Mutational analysis of a minibinder against a Spirosoma lipoprotein-sorting protein

The target was the outer membrane lipoprotein-sorting protein from Spirosoma.

Target sequence: MLLLFSAPVLGQTFTVTQIDSIVHRIDSTKGLRNAVVDGYLKRKGNKKLKGGFSDTFWLTPTDNHLVKVERGEALNHYAVRAYYFYNDTLIFVKTSIYESQLARNRISEGEYYFYADVLLKKREKGEQAIKSEVFIKQSQEYLVDAKSIFNL

Starting binder sequence: MLYVRSISIYPSKNGKDIIITVEFVRDKDEDIEEVYIVSFEFDKKDYKKIEELLAKFLKKRRKE

This is the structural model for those sequences.
């Protein structure tokens, strides 16, 4: 297992292949703690909701490090965004936008690779709603949010 | 970023546990709120844990 990663000598950067391996390991690891947190978006002073969302957080079982967050967000379209973390930093984002929560035909998707808050590579199909720098900000918010919500 | 807007405390359906429901709020834009609804469940005997959680979240209220 340790030899499956070609870690950079001198700790410079991760490659796309190394990030893919970490993401796969996170998605295949059994025993991660997870929690689902529901929420909504609304305009201030308006009783009508703008939309709803659900965040799933995955944490390591022994030291409670955040390794993944997946948001499902229902507005005009249904968006799923998965954020992956290594050593408290964002390494990968995967997005899918579906026409609606009921009509699950995918209308766009994206994959984004990061190291040290710098975009290394992206792959996109269809129109994207969010620029990559927004993912960095959102990931930083999730790291803080996890501590606030889960008393970490 | 997140502040606590409300804390609700009520017994569970079977009466053995205490449920604490918290609204955490983030101002996304000038007029948009992102609101998280989080529920915690405690044995009624765990008053010390409940007290510690409430104290932490009361410190996170928006000061007005």
């Amino acid at each position: 297992m340790l030899l499956l990663f070609s870690a950079p000598v001198l700790g410079q950067t991760f490659t796309v292949t190394q990030i893919d391996s970490i993401v796969h390991r996170i998605d295949s690891t059994k025993g991660l703690r997870n929690a689902v947190v529901d929420g909504y978006l609304k305009r201030k002073g308006n009783k009508k909701l703008k939309g709803g969302f659900s965040d799933t957080f995955w944490l390591t079982p022994t030291d409670n490090h955040l390794v993944k967050v997946e948001r499902g967000e229902a507005l005009n379209h249904y968006a799923v965004r998965a954020y992956y973390f290594y050593n408290d930093t964002l390494i990968f984002v995967k997005t899918s936008i579906y026409e609606s929560q009921l009509a699950r035909n995918r209308i766009s998707e994206g994959e984004y690779y990061f190291y040290a808050d710098v975009l290394l590579k992206k792959r996109e199909k269809g129109e994207q709603a969010i620029k990559s720098e927004v993912f960095i900000k959102q990931s930083q918010e999730y790291l803080v949010d996890a501590k606030s919500i889960f008393n970490l | 970023m997140l502040y606590v807007r409300s804390i609700s405390i009520y017994p569970s359906k079977n009466g053995k546990d205490i449920i604490i429901t918290v609204e955490f709020v983030r101002d996304k834009d000038e007029d948009i709120e992102e609101v998280y609804i989080v529920s915690f469940e405690f044995d009624k005997k765990d008053y010390k844990k409940i007290e510690e959680l409430l104290a932490k979240f009361l410190k996170k209220r928006r000061k007005e």

All structures and effects on binding were computed by a prediction model, not measured.

1. The binder variant Tyr36→Phe, Phe40→Tyr gained predicted affinity over the starting design. On the binder's third strand, Phe36 still lay against target Val37 and Phe53 but gave up hydrogen bonds to target Asp55 and Arg71. Binder Tyr40 acquired one to the backbone of target Ile149. Either mutation could have been responsible, and both were carried forward as the new reference.

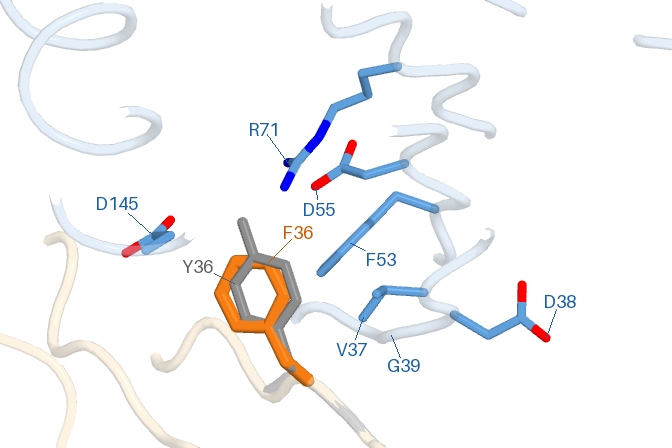
Tyr36→Phe near target Val37, Phe53, Asp55 and Arg71, with the old side chain gray, the new one orange and target residues blue. Only one of the repeated predictions is pictured each time, with dashes for its possible hydrogen bonds; some don't hold up in repeat predictions, and the text doesn't count them.

2. Following Ile32→Met, Phe36→Lys and Glu51→Leu, predicted affinity increased over the reference. Lys36 kept the packing against target Val37 and Phe53 and added salt bridges to target Asp55 and Asp145, which plausibly outweighed repulsion from target Arg71. Met32 extended its packing to target Leu41 and Lys42, whereas helix position 51 made no lasting contact. This variant became the reference.

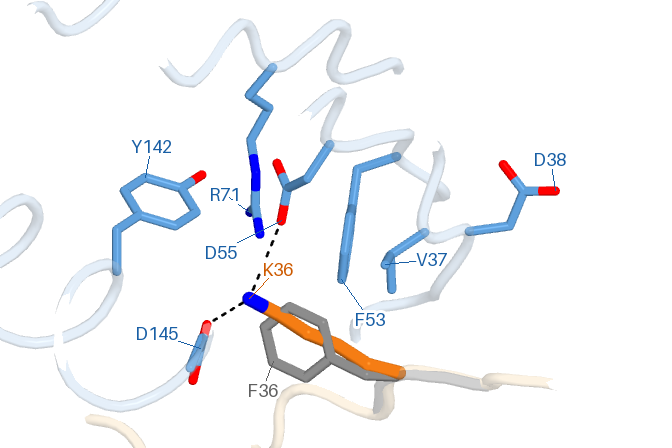
Phe36→Lys among target Val37, Phe53, Asp55, Arg71 and Asp145.

3. Per the model, Met1→Gly, Phe24→Trp and Lys56→Tyr probably enhanced recognition of the target. On the second strand, the larger ring of Trp24 covered target Ser148 as well as Ile149. In the binder helix, position 56 moved its hydrogen bond from the backbone of target Leu152 to that of Ser148, while still resting on Leu152. Position 1 had no stable partner. All three mutations entered the reference.

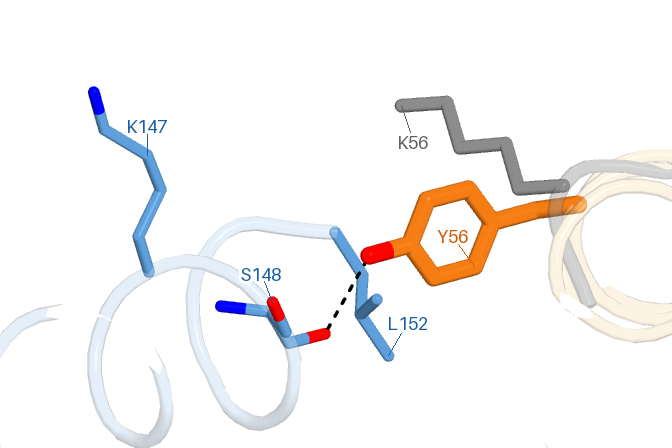
Lys56→Tyr beside target Lys147, Ser148 and Leu152.

4. Predicted engagement of the target by the Arg5→Val, Glu33→Lys, Ile37→Ala variant waned, and the reference was kept. Val5 removed a positive charge near target Lys42, but Lys33 forfeited a salt bridge to that residue, and Ala37 no longer packed against target Tyr40. Both positions kept their backbone hydrogen bonds, suggesting that the cost lay in the side chains.

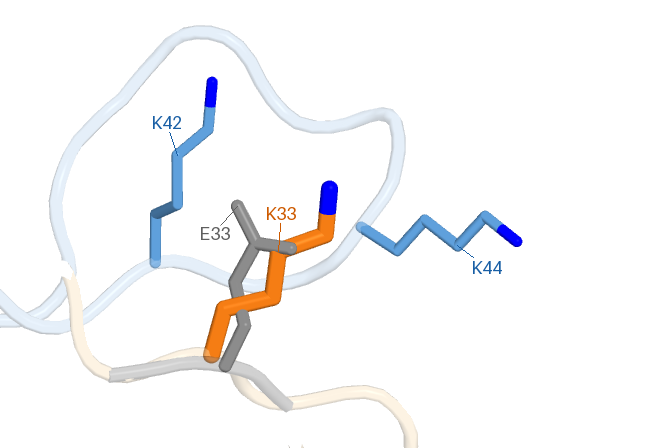
Glu33→Lys beside target Lys42 and Lys44.

5. For Val35→Ile with Lys36→Pro, computed binding was greatly weakened relative to the reference. Pro36 lost both salt bridges and the contact with target Val37, while Ile35 shifted its packing from target Tyr40 to Lys42. Proline's constrained backbone may also have strained the strand that paired with the target.

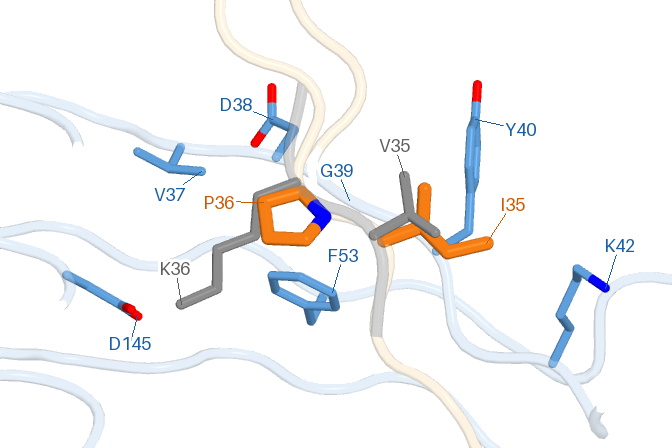
Lys36→Pro and Val35→Ile with target Val37, Tyr40, Lys42, Phe53 and Asp145.

6. The Trp24→Phe and Lys36→Leu mutations seemed to hurt predicted binding badly. Leu36 preserved the packing against target Val37 and Phe53 but could not pair with the two aspartates, and Phe24 no longer reached target Ser148. Hydrophobic contact at position 36 was probably a poor substitute for charge, although the two effects were not separated.

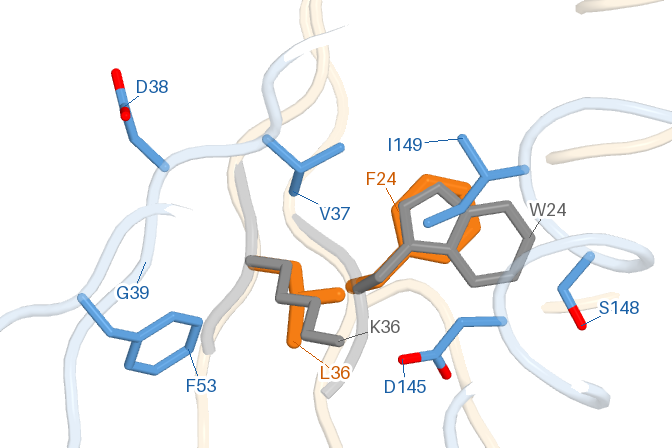
Lys36→Leu and Trp24→Phe with target Val37, Phe53, Asp145, Ser148 and Ile149.

7. The variant Tyr10→Glu, Glu30→Pro was roughly at parity with the reference in predicted affinity and was not adopted. Neither position, one on the first strand and one in a loop, held a lasting target contact before or after, which may explain the tolerance.

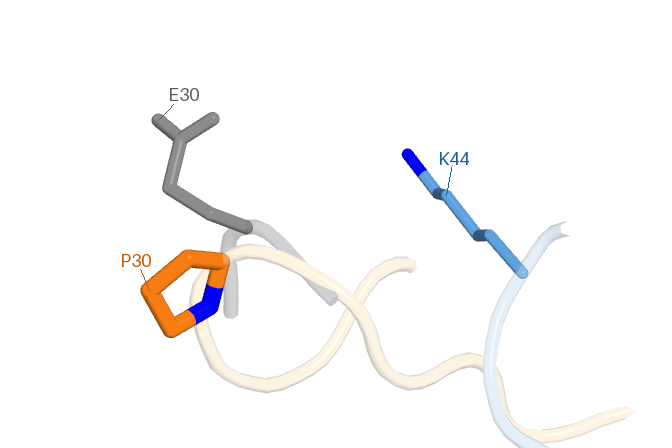
Glu30→Pro near target Lys44.

8. Following Glu30→Met and Ile37→Val, predicted affinity was approximately maintained, and the reference stood. Met30 formed a backbone hydrogen bond with target Arg43. The shorter Val37 stayed paired with the backbone of target Asp38 but ceased to pack against target Tyr40. These changes were either minor or mutually offsetting.

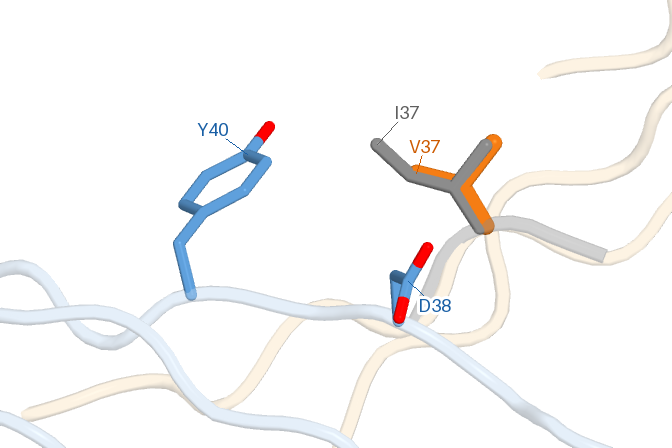
Ile37→Val beside target Asp38 and Tyr40.

9. Per the model, Asp29→Glu, Val35→Phe and Lys36→His probably impaired recognition severely. His36 remained against target Val37 and Phe53 but formed neither salt bridge, as expected of a mostly neutral side chain. Binder Asp27 also lost its bridge to target Lys44. Phe35 added packing against target Lys42 and Glu29 grazed target Lys137, evidently without compensating.

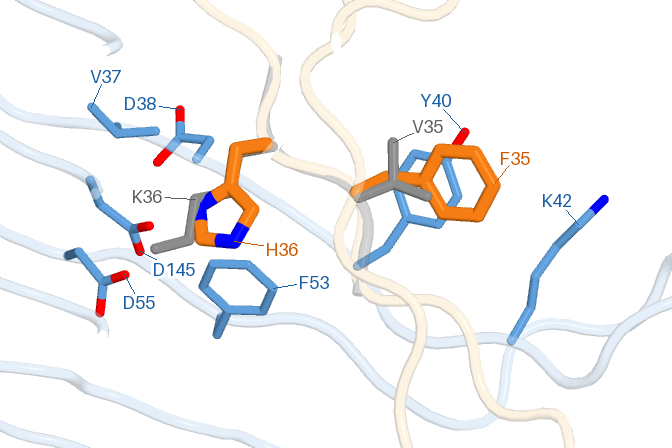
Lys36→His and Val35→Phe with target Tyr40, Lys42, Phe53, Asp55 and Asp145.

10. Modelled engagement by the Arg26→Asn, Glu30→Tyr, Met32→Ser variant waned sharply. Binder Arg26 had hydrogen-bonded to the backbone of target Glu141 and formed a salt bridge with target Asp145; Asn26 did neither. Ser32 only skimmed the surface that methionine had covered, and Tyr30 scarcely reached target Lys44. Binder Lys36 also lost its bridge to target Asp55, so the disturbance extended beyond the mutated sites.

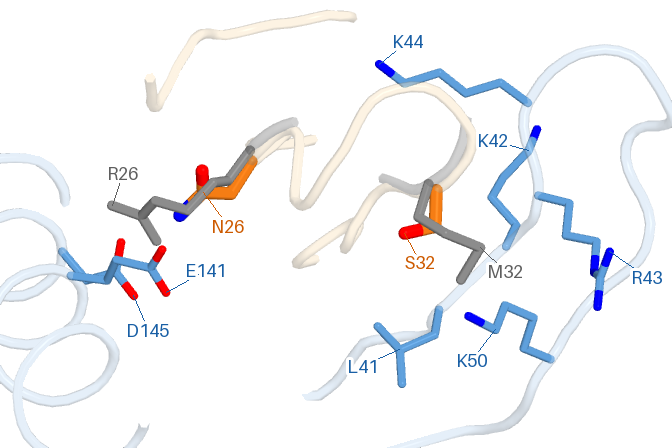
Met32→Ser and Arg26→Asn with target Leu41, Arg43, Lys50, Glu141 and Asp145.

11. For Leu2→Arg, Lys36→Tyr and Tyr56→Gln, computed binding was weakened relative to the reference. Tyr36 packed broadly and hydrogen-bonded to target Asp55 but lacked lysine's salt bridges, while Gln56 lost the bond to target Ser148. Arg2 formed its own bridge to target Asp145. These substitute contacts with the aspartates may have limited the damage.

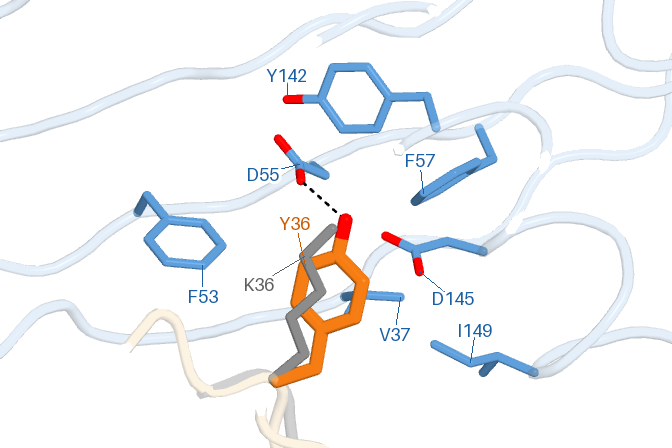
Lys36→Tyr among target Val37, Phe53, Asp55, Phe57, Asp145 and Ile149.

12. The Leu2→Phe, Arg26→Ile and Glu30→Asp mutations seemed to hurt predicted binding greatly. Binder Leu2 and Arg26 had together held the target helix at Glu141, Val144 and Asp145, and neither replacement kept a stable contact. Binder Trp24 also disengaged from that helix, suggesting a general loosening along it. Asp30 merely brushed target Arg43.

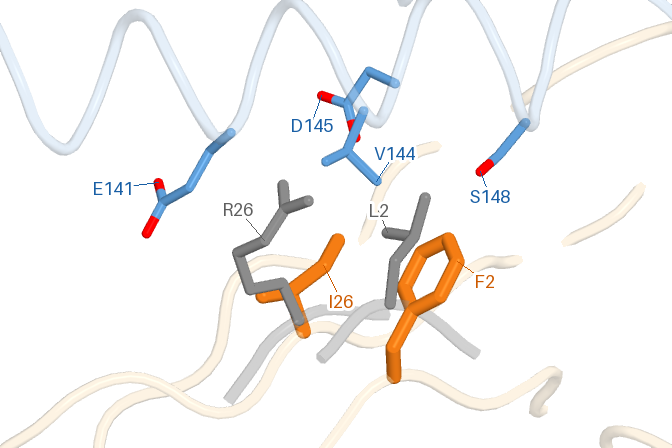
Arg26→Ile and Leu2→Phe with target Glu141, Val144, Asp145 and Ser148.

13. The variant Met32→Lys, Glu34→Trp, Phe57→Val showed a large loss of predicted affinity. It could not be placed reliably on the target, so its contacts were unknown. In the reference, Met32 lay against target Lys42, Arg43 and Lys50, Glu34 paired with target Arg71, and binder Phe57 rested on target Leu152. Charge repulsion and the loss of these contacts were possible causes.

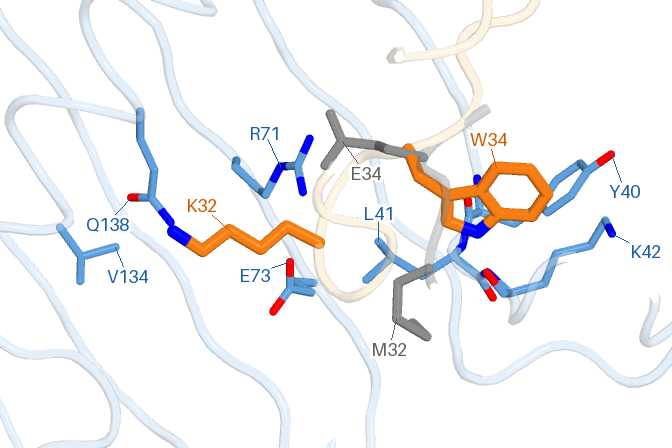
Glu34→Trp and Met32→Lys superimposed on the reference pose, near target Leu41, Lys42 and Arg71.

14. Following Leu2→His, Asp31→Val and Tyr56→Leu, predicted affinity decreased steeply. Leu56 still touched target Leu152 but lost the hydrogen bond to target Ser148, from which binder Trp24 also withdrew. However, His2 hydrogen-bonded to target Asp145, and Val31 kept its backbone pairing with target Lys44. The contacts did not fully explain so large a decline.

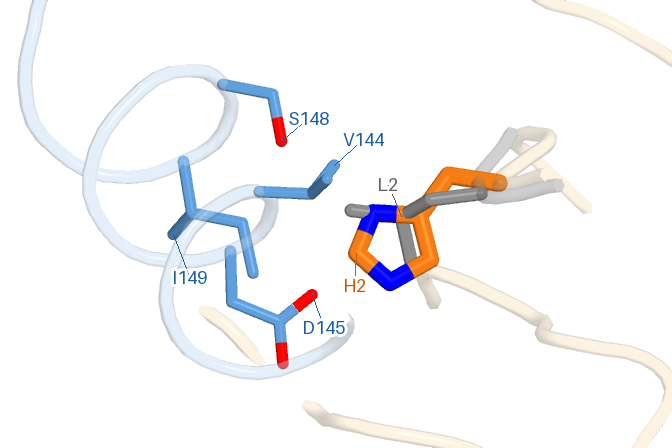
Leu2→His beside target Val144, Asp145, Ser148 and Ile149.

15. Per the model, Glu30→Pro and Leu53→Glu probably left recognition intact, and the reference was retained. Binder positions 53, 40 and 56 all stopped packing against target Leu152, while Tyr56 and, faintly, Glu53 met target Asn151. Pro30 again had no stable partner. Packing around the target's last residue thus appeared replaceable.

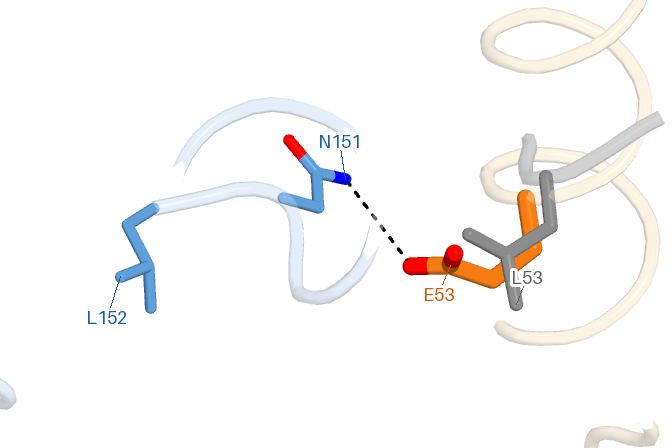
Leu53→Glu beside target Asn151 and Leu152.

16. Predicted engagement by the Asp27→Phe, Lys36→Asn variant fell far below that of the reference. Short, neutral Asn36 lost both salt bridges and made only glancing contact with target Val37 and Phe53. Phe27 stayed against target Lys44 but could not complement its charge. The combined loss of ion pairs was the likely cause.

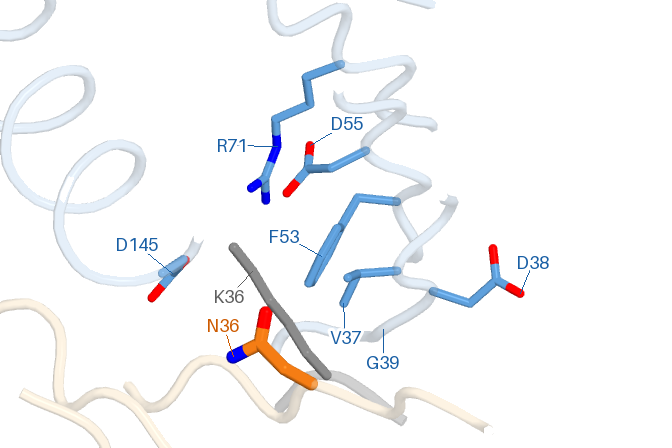
Lys36→Asn among target Val37, Phe53, Asp55, Arg71 and Asp145.

17. For Arg26→Tyr with Leu53→Met, computed binding was much weaker than the reference. Tyr26 packed against target Glu141 without arginine's hydrogen bond or its salt bridge to target Asp145. Met53 lost contact with target Leu152, but that loss had been tolerated in variant 15, making position 26 the likelier cause.

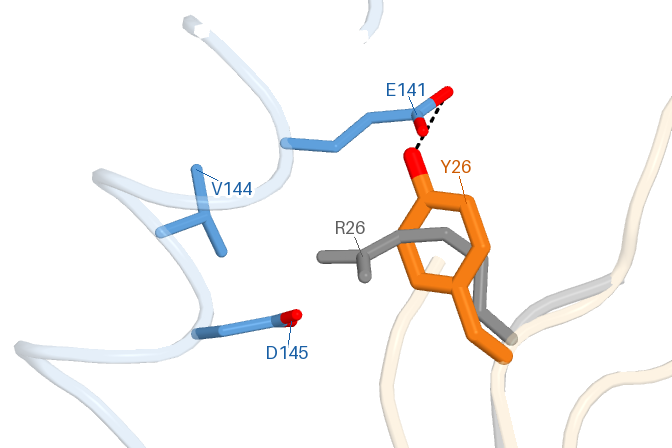
Arg26→Tyr beside target Glu141, Val144 and Asp145.

18. The Asp27→Glu and Phe57→Pro mutations seemed to hurt predicted binding severely. Glu27 preserved the salt bridge to target Lys44, though not the packing. Pro57 lost contact with target Leu152, and neighbouring Tyr56 lost its bond to target Ser148, consistent with proline distorting the binder helix.

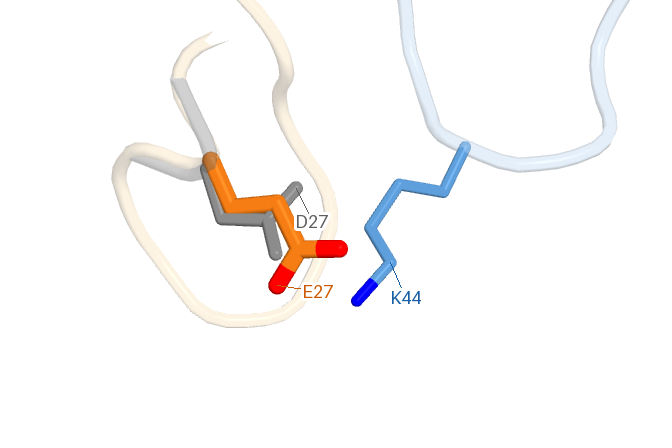
Asp27→Glu beside target Lys44.

19. The variant Trp24→Glu, Asp31→Tyr, Tyr40→Ile showed a large loss of predicted affinity. The binder's rings at positions 24 and 40 had together covered target Ser148, Ile149 and Leu152, whereas Glu24 and Ile40 made no lasting contact. Tyr31 kept the backbone bond to target Lys44, so the missing aromatic groups were the more plausible explanation.

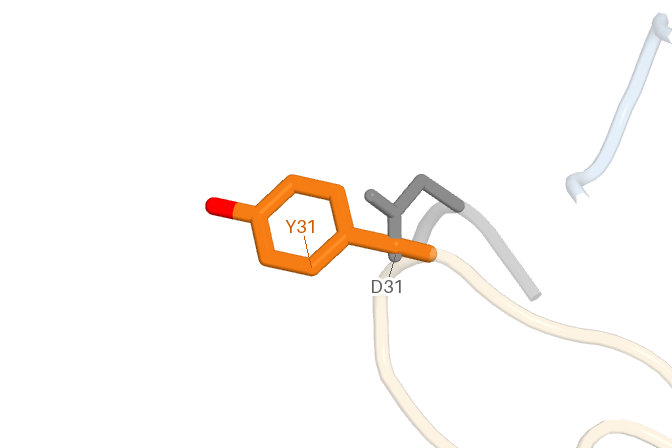
Asp31→Tyr with the old binder superimposed on the new pose and no target residue close enough to be drawn.

The best design overall was variant 3, which had a confidently modelled interface and far better predicted binding than the start. It carried Met1→Gly, Phe24→Trp, Ile32→Met, Tyr36→Lys, Phe40→Tyr, Glu51→Leu and Lys56→Tyr.

Final binder sequence: GLYVRSISIYPSKNGKDIIITVEWVRDKDEDMEEVKIVSYEFDKKDYKKILELLAYFLKKRRKE

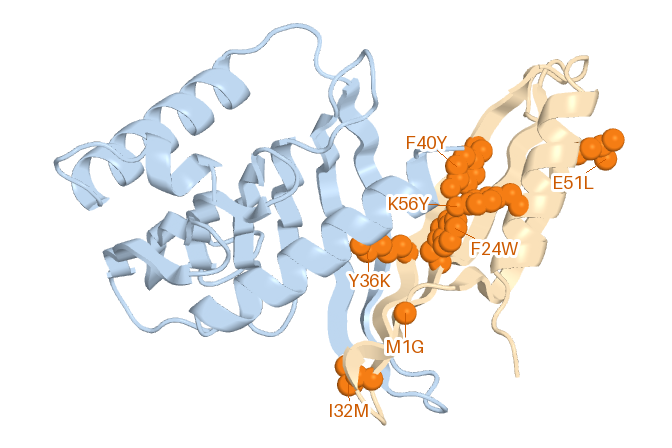
The final complex, with the target pale blue, the binder pale orange and side chains that differ from the start as orange spheres.

Because mutations were always combined, the preferences of single positions remained inferences. The predictions favored a binder strand whose backbone paired with target Asp38, Tyr40, Lys42 and Lys44. On it they favored lysine at position 36, whose aliphatic stem lay against target Val37 and Phe53 while its charge reached target Asp55 and Asp145; every variant that replaced it fared worse. Binder Arg26 supplied a second long, positive side chain for target Asp145. Acidic binder residues at 27, 33 and 34 complemented target Lys44, Lys42 and Arg71, respectively, and a long, uncharged residue suited position 32.

Around target Ser148 and Ile149, the predictions favored large aromatic side chains: tryptophan at binder position 24 and hydrogen-bonding tyrosines at 40 and 56. Binder positions 10, 30 and 53 tolerated some change, as did 37 when given valine. The predictions disfavored neutral residues at binder positions 26 and 36, lysine at 32 or 33 beside the target's basic residues, and proline within the pairing strand or the binder helix.